Nanobody mutations against a PPR containing-like protein

The target is a PPR containing-like protein from seed plants (Spermatophyta), possibly a single domain of it: MLSKGQGTTMGTYAQLIQALDMDHRANEAHEFWLKKIGRDLHSVPWKLCNRMISIYYRNNMLENLIKLFKGLEAFDRQHPEKSIVQKVADSYEMLGLLEEKERVLEKYNHLFIEAAKGQNKKHRNASSKKNKKSGKPKK

The starting nanobody, numbered sequentially rather than by an antibody scheme, is: QVQLVESGGGLVQAGGSLRLSCAASGFTFSDDIAAWYRQAPGKEREWVAAINSDGRYMKYADSVKGRFTISRDNAKNTVYLQMNSLKPEDTAVYYCYVVNVDDYWGQGTQVTVSA

In silico complex, binder last:
């Protein structure tokens, strides 16, 4: 039955992209995402974003993973899960984008250090807050 | 060459308006999310606004909501920031950003709001 959960269109989309991934059709899940979901990154539920990021990671679609995450950041979306930030950082490293890896780990460092005893606030040298150079380096 | 070029900054009195433009050359960004950031002297760069690829959805920082409007003209490969009711705390370099694996940033355009 395909019409259960009326008013939860995103729930139906989540089941579809999961089924496509389980059937080894990750490229079709990606195309469906772009067509139906990815236009709304300002409001798409984090659970669905996390699922798609995991699909990209499992299938080595690293540039798509990074572009999705950057879209979420561009809308100032809050509170990514630690596991997703780790996948993003790993993806940057695999693509050789080490400066971007450092940026994402620094920005979300609070997700990784809260377990420390002492409950001290994060302390950081702020002297490295420079923008990238003007112009775009060639890849 | 891939470039983003901001324009439209300047000196304006409090309560005034400015319109910033960001034009892309060497690539087409009609399928990409665009955003504006700003950085005041001695402060961290802060997010200001974002717009989705077809221009239907916009999101704003609380500090600018109701005063700033982001828009885009995909036929001209350009993003805009209309800034109304400007305040001295809006003084900053404003940067255009387009989502891509390699991140495209402009050089920035200075906005100075005098009391």
């Amino acid at each position: 039955m395909l019409s259960k959960g009326q008013g939860t269109t995103m729930g139906t989309y989540a089941q579809l992209i999961q089924a496509l991934d389980m059937d080894h059709r990750a490229n079709e899940a990606h195309e469906f995402w772009l067509k139906k979901i990815g236009r709304d990154l300002h409001s798409v539920p984090w659970k669905l974003c996390n699922r798609m990021i995991s699909i990209y990671y499992r299938n080595n679609m690293l540039e798509n993973l990074i572009k999705l995450f950057k879209g979420l950041e561009a809308f100032d979306r809050q509170h990514p899960e630690k596991s997703i930030v780790q996948k993003v950082a790993d993806s940057y490293e695999m693509l050789g984008l080490l400066e971007e890896k450092e940026r994402v780990l620094e920005k979300y460092n609070h997700l990784f250090i809260e377990a420390a005893k002492g409950q001290n606030k994060k302390h950081r040298n702020a002297s490295s807050k420079k923008n990238k150079k003007s112009g775009k380096p060639k890849k | 060459q891939v470039q983003l070029v901001e324009s439209g900054g300047g000196l304006v009195q409090a309560g005034g308006s400015l319109r910033l433009s960001c034009a892309a050359s060497g690539f087409t960004f009609s399928d990409d999310i665009a955003a504006w950031y700003r950085q005041a002297p001695g402060k961290e760069r802060e997010w200001v606004a974002a717009i989705n690829s077809d221009g239907r959805y916009m999101k704003y920082a609380d500090s600018v909501k109701g005063r700033f409007t982001i828009s885009r003209d995909n036929a001209k490969n350009t993003v805009y920031l209309q800034m109304n009711s400007l305040k001295p705390e809006d003084t900053a370099v404003y940067y255009c950003y387009v989502v891509n694996v390699d991140d495209y940033w402009g050089q920035g355009t200075q906005v100075t709001v005098s009391a």

However plausible they look, the structures and binding effects described here are computed predictions, not measurements.

The first mutant changes Val99 to Ile in the nanobody's CDR3, where the valine rests against the target's Lys70 and Gly71. It is predicted to bind far more weakly, and the starting sequence remains the working design. The model cannot place this mutant reliably, so there are no new contacts to read. Possibly the fit against the target helix is too close for an extra carbon.

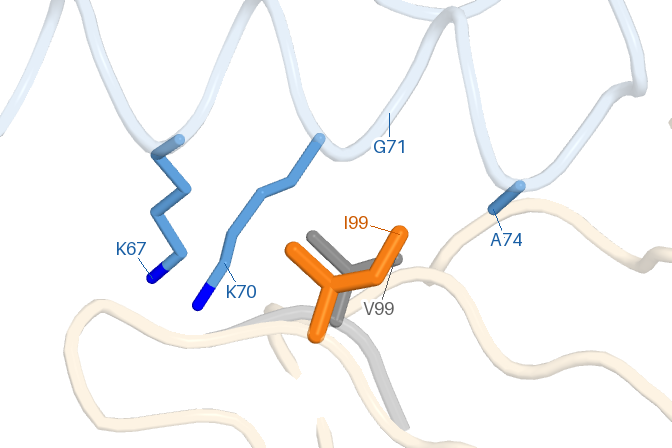
Val99 to Ile, with the old side chain in gray, the new one in orange and target residues Lys67, Lys70, Gly71 and Ala74 in blue. Each close-up shows one of several predicted models, with close polar atoms joined by dashes; the text goes by what most predictions agree on, which may be fewer bonds.

Asn100 to Asp alters the next CDR3 residue, which has a backbone hydrogen bond with the target's Lys70. The result is a large predicted loss, and Asn100 stays. No dependable binding arrangement emerges. Aspartate is about the size of asparagine and could keep a backbone bond, so the old contact does not explain the loss.

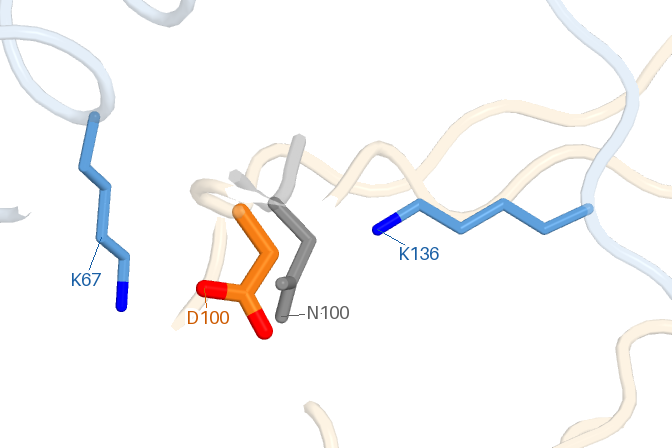
Asn100 to Asp, shown with target residues Lys67 and Lys136.

In CDR2, Tyr57 to Ser removes an aromatic ring that lies against the target's His42. This mutant is predicted to bind more tightly and becomes the working design. Ser57 hydrogen bonds to the target's Asp40 and His42, while the nanobody's Lys59 gains contact with His42 and its Val101 with the target's Lys67. A small hydroxyl side chain probably suits this polar target loop better than a bulky ring.

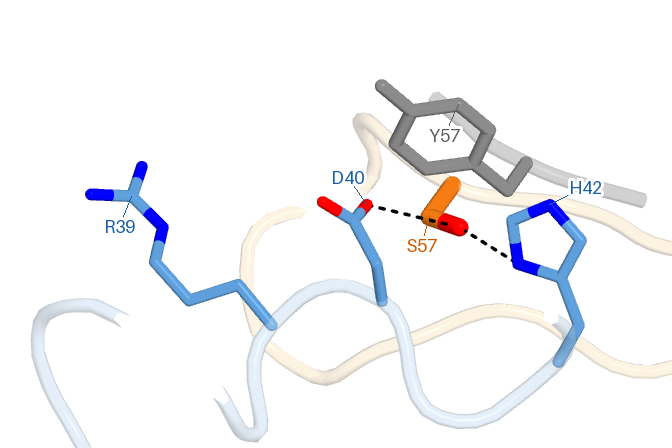
Tyr57 to Ser, shown with target residues Arg39, Asp40 and His42.

Asp54 to Phe, also in CDR2, replaces an acid that forms a salt bridge with the target's Arg39. By the model, the mutant is much less likely to bind, and it is set aside. Its position on the target is uncertain. Losing the charge pair and putting a large hydrophobic ring at a polar site could both contribute.

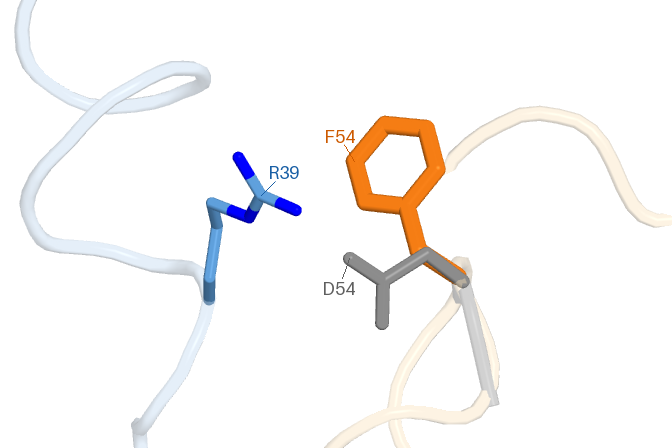
Asp54 to Phe, with the mutant laid onto the earlier design's pose and target residue Arg39 drawn.

Asp102 to Leu changes a CDR3 residue that only grazes the target's Lys70 and Leu97. It brings a predicted gain and joins Ser57 in the working design. Leu102 packs against Leu97 and has a backbone hydrogen bond with Lys70. Elsewhere, nanobody Tyr97 meets target Ala74, and nanobody Ile33 loses touch with target Leu41. The likely benefit is a hydrophobic partner for Leu97, which a carboxylate cannot provide.

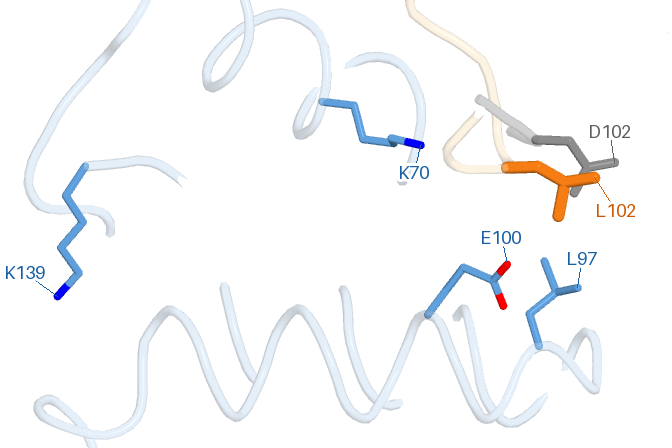
Asp102 to Leu, shown with target residues Lys70, Leu97, Glu100 and Lys139.

In CDR1, Ile33 to Leu moves the branch point of a side chain that sits on the target's Gly71 and Phe75. The mutant underperforms by a wide margin in silico, so Ile33 is kept. Leucine touches the same residues, but the nanobody shifts on the target and its Tyr97 leaves the target's Ala74. Since the two side chains are similarly hydrophobic, shape is the more likely cause.

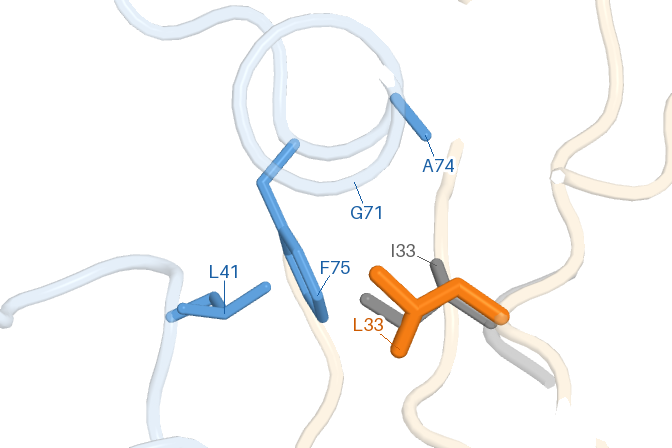
Ile33 to Leu, shown with target residues Leu41, Gly71, Ala74 and Phe75.

Ser53 to Asp puts a charge at a CDR2 position with no lasting target contact. The mutation is predicted to strengthen binding and is carried forward with Ser57 and Leu102. Asp53 forms a salt bridge with the target's Arg39, and the nanobody's Arg56 no longer sits close to that like charge. Nanobody Ile33 regains target Leu41, while nanobody Tyr97 loses target Ala74. Better charge matching around Arg39 probably accounts for the gain.

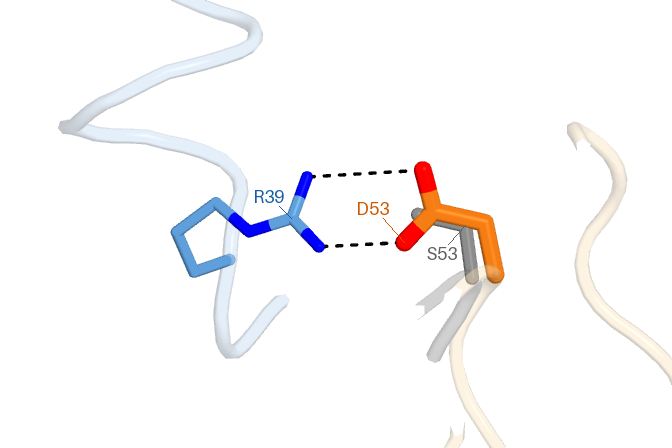
Ser53 to Asp, shown with target residue Arg39.

Met58 to Ile changes a CDR2 residue that merely brushes the target's His42 and Phe75. Predicted binding is about the same, and the working design keeps methionine. Isoleucine is just as peripheral, which may be why the swap matters little. Nanobody Tyr97 picks up target Ala74, while nanobody Ser57 loses its hydrogen bond to His42.

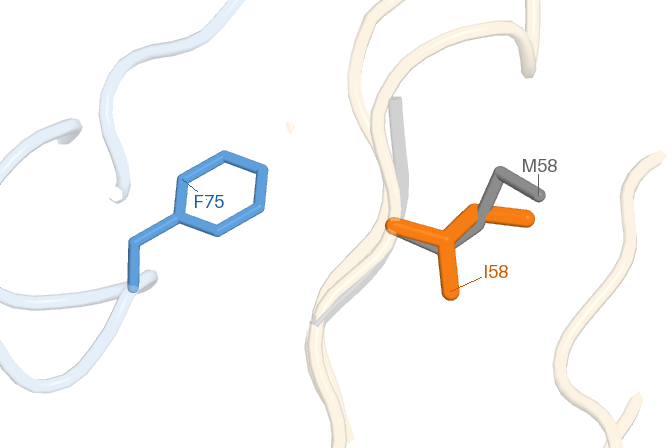
Met58 to Ile, shown with target residue Phe75.

Asp53 to Leu exchanges the CDR2 acid now paired with the target's Arg39 for a nonpolar side chain of similar shape. This is predicted to weaken binding, and Asp53 stays. Leu53 finds no steady partner, although the nanobody's Asn52 and Tyr97 gain packing against the target's Arg39 and Ala74, respectively. With both serine and leucine behind aspartate, the salt bridge appears to be what counts here.

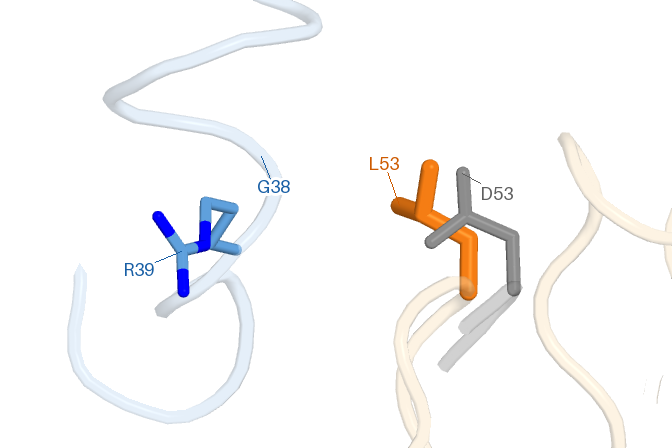
Asp53 to Leu, shown with target residues Gly38 and Arg39.

Asn100 to Asp comes up again, now alongside Asp53, Ser57 and Leu102, with the asparagine still making its backbone hydrogen bond with the target's Lys70. The mutant performs on a par with the working design in silico and is not adopted. Asp100 keeps that bond and adds a salt bridge to the target's Lys67, while nanobody Val99 loses its packing on the same lysine. These changes may cancel. The contrast with the earlier large loss suggests that an interface better anchored elsewhere can absorb this mutation.

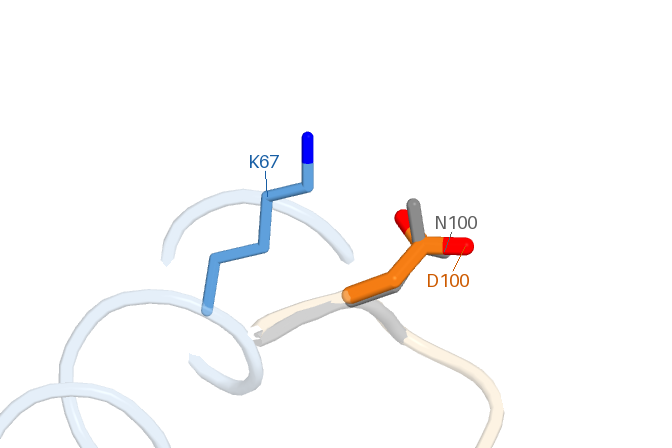
Asn100 to Asp, shown with target residue Lys67.

Met58 to Thr puts a small polar residue where the CDR2 methionine lightly touches the target's His42 and Phe75. There is no clear predicted gain or loss, so Met58 remains. Threonine hardly reaches the target either, suggesting that polarity matters little here. Nanobody Ser57 again gives up its hydrogen bond to His42.

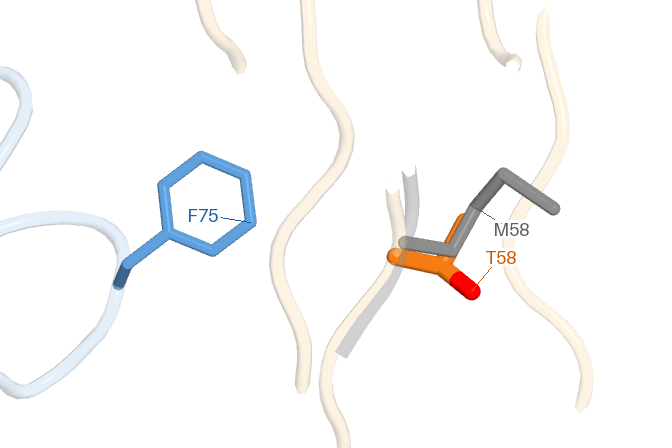
Met58 to Thr, shown with target residue Phe75.

Met58 to Val tries a short hydrophobic side chain at the same glancing contact with the target's His42 and Phe75. By the model, this mutant is about as likely to bind as the working design, which is unchanged. The contact stays marginal, and the bond from nanobody Ser57 to His42 is lost once more. All three beta-branched replacements drop that bond at no evident cost, so it seems dispensable.

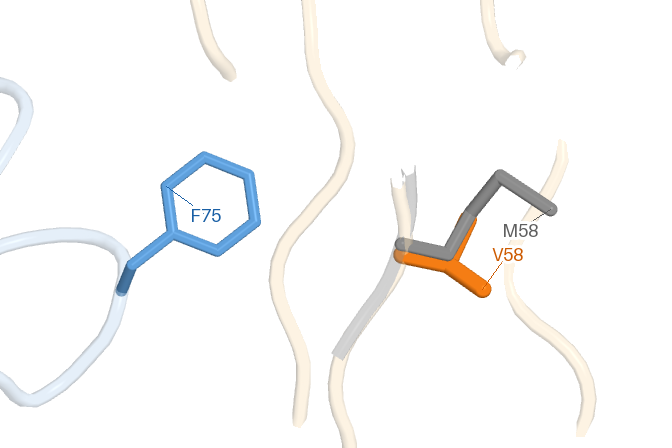
Met58 to Val, shown with target residue Phe75.

In CDR3, Asp103 to Trp replaces an acid that forms salt bridges with the target's Lys70 and Arg103. The mutant is predicted to bind more weakly and is dropped. Tryptophan only skims Lys70, and nanobody Val101 loses target Lys67, although nanobody Tyr97 gains target Ala74. A large ring is probably a poor partner for this charged patch.

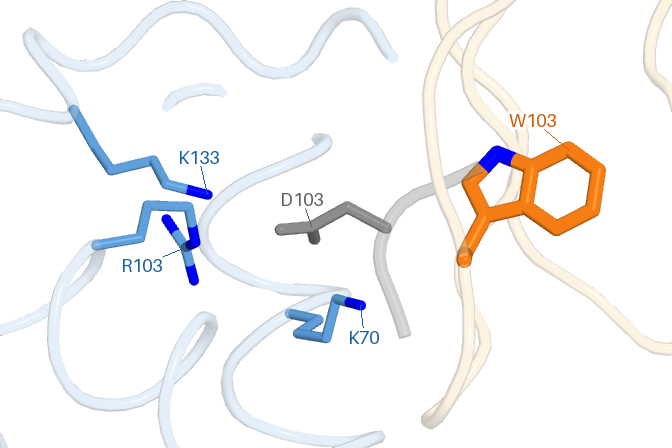
Asp103 to Trp, shown with target residues Lys70, Arg103 and Lys133.

Asp103 to Glu lengthens the acid that pairs with the target's Lys70 and Arg103. Predicted binding hardly moves, and aspartate is retained. Glutamate keeps both salt bridges, which likely explains the tolerance. The nanobody's Asn100 and Val101 lose their backbone hydrogen bonds with Lys70, while its Tyr97 gains contact with the target's Ala74.

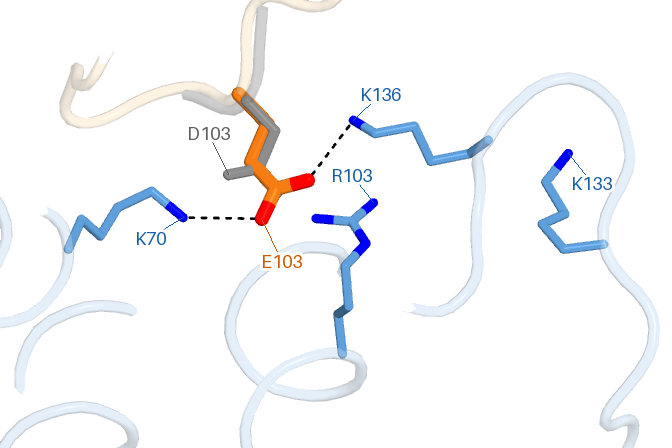
Asp103 to Glu, shown with target residues Lys70, Arg103, Lys133 and Lys136.

Ile33 to Trp enlarges the CDR1 side chain that now nestles against the target's Leu41, Gly71 and Phe75. The predicted loss is large, and the working design keeps isoleucine. Tryptophan touches the same residues, so the contacts alone give no explanation, though its bulk may fit this site poorly.

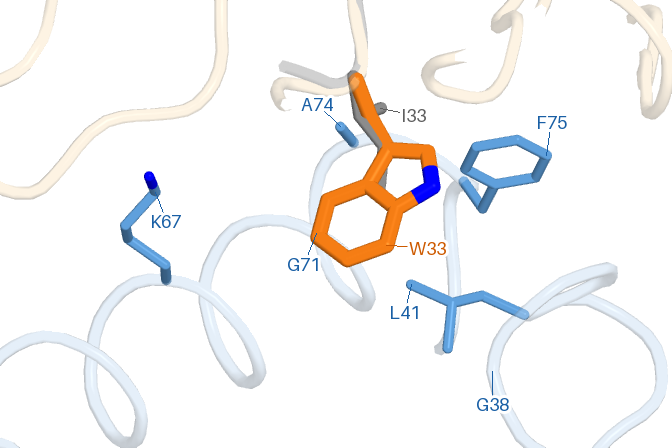
Ile33 to Trp, shown with target residues Gly38, Leu41, Lys67, Gly71, Ala74 and Phe75.

Ile33 to Glu introduces a charge where isoleucine meets the target's Leu41, Gly71 and Phe75. The mutant comes out about level in silico and is not carried forward. Glu33 packs against Leu41 and Phe75 but not Gly71, and nanobody Ala35 gains target Ala74. In CDR3, Val99 leaves Gly71, and Asn100 and Val101 lose their backbone bonds with the target's Lys70. A flexible, unbranched stem may adapt where leucine and tryptophan cannot, but the contacts do not settle this.

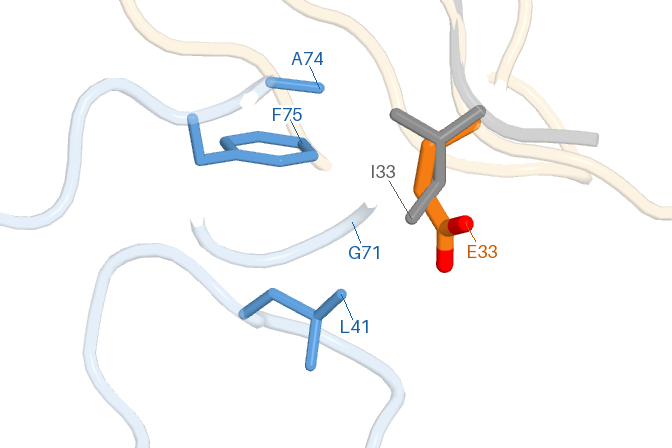
Ile33 to Glu, shown with target residues Leu41, Gly71, Ala74 and Phe75.

Asp103 to Asn neutralizes the CDR3 acid that bridges to the target's Lys70 and Arg103. Binding is predicted to be essentially unchanged, and Asp103 stays. Asparagine trades the salt bridges for hydrogen bonds to the target's Lys70 and Glu100. Together with the glutamate and tryptophan results, this suggests that the position needs polar contacts more than a negative charge.

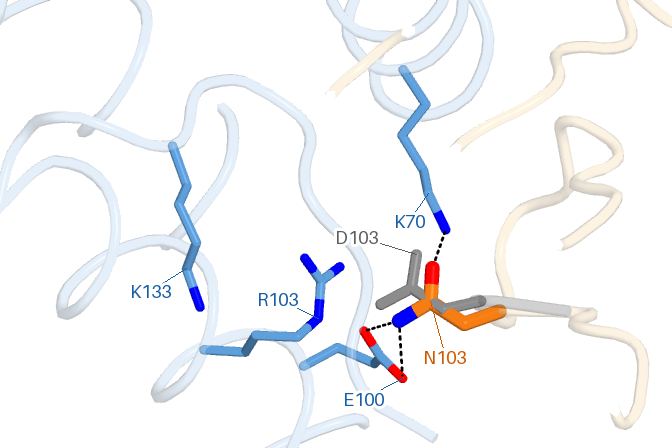
Asp103 to Asn, shown with target residues Lys70, Glu100, Arg103 and Lys133.

The best design overall combines Ser53 to Asp, Tyr57 to Ser and Asp102 to Leu. It is predicted to bind far more tightly than the starting nanobody, with a confidently modelled interface. Its sequence is: QVQLVESGGGLVQAGGSLRLSCAASGFTFSDDIAAWYRQAPGKEREWVAAINDDGRSMKYADSVKGRFTISRDNAKNTVYLQMNSLKPEDTAVYYCYVVNVLDYWGQGTQVTVSA

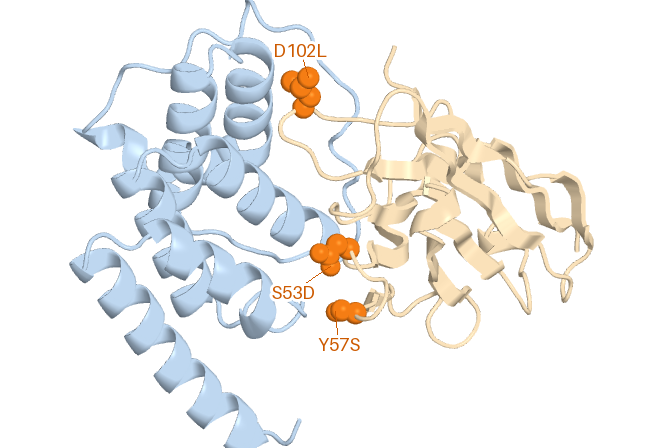
The whole final complex, with the target in pale blue, the nanobody in pale orange and the side chains that differ from the start as orange spheres.

Against the target loop from Arg39 to His42, the predictions favor a polar CDR2, with acids at nanobody positions 53 and 54 to pair with Arg39 and a small hydrogen-bonding residue at 57. The target's Phe75 is surrounded by the nanobody's Ile33, Trp47, Ala50, Asn52 and Lys59. Of these, only position 33 is varied, and it accepts isoleucine or glutamate, so hydrophobicity alone is a poor guide. Position 58 is peripheral and tolerates every replacement tried.

In CDR3, the predictions favor a compact valine at 99 against the target helix, a hydrophobic residue at 102 for the target's Leu97, and Asp, Glu or Asn at 103 beside the target's Lys70. That lysine also has backbone hydrogen bonds with nanobody residues 100 to 102. The changes to avoid are leucine or tryptophan at 33, hydrophobic replacements for the acids at 53 and 54, isoleucine at 99 and tryptophan at 103. Aspartate at 100 is neutral at best, and its predicted effect depends on the rest of the design.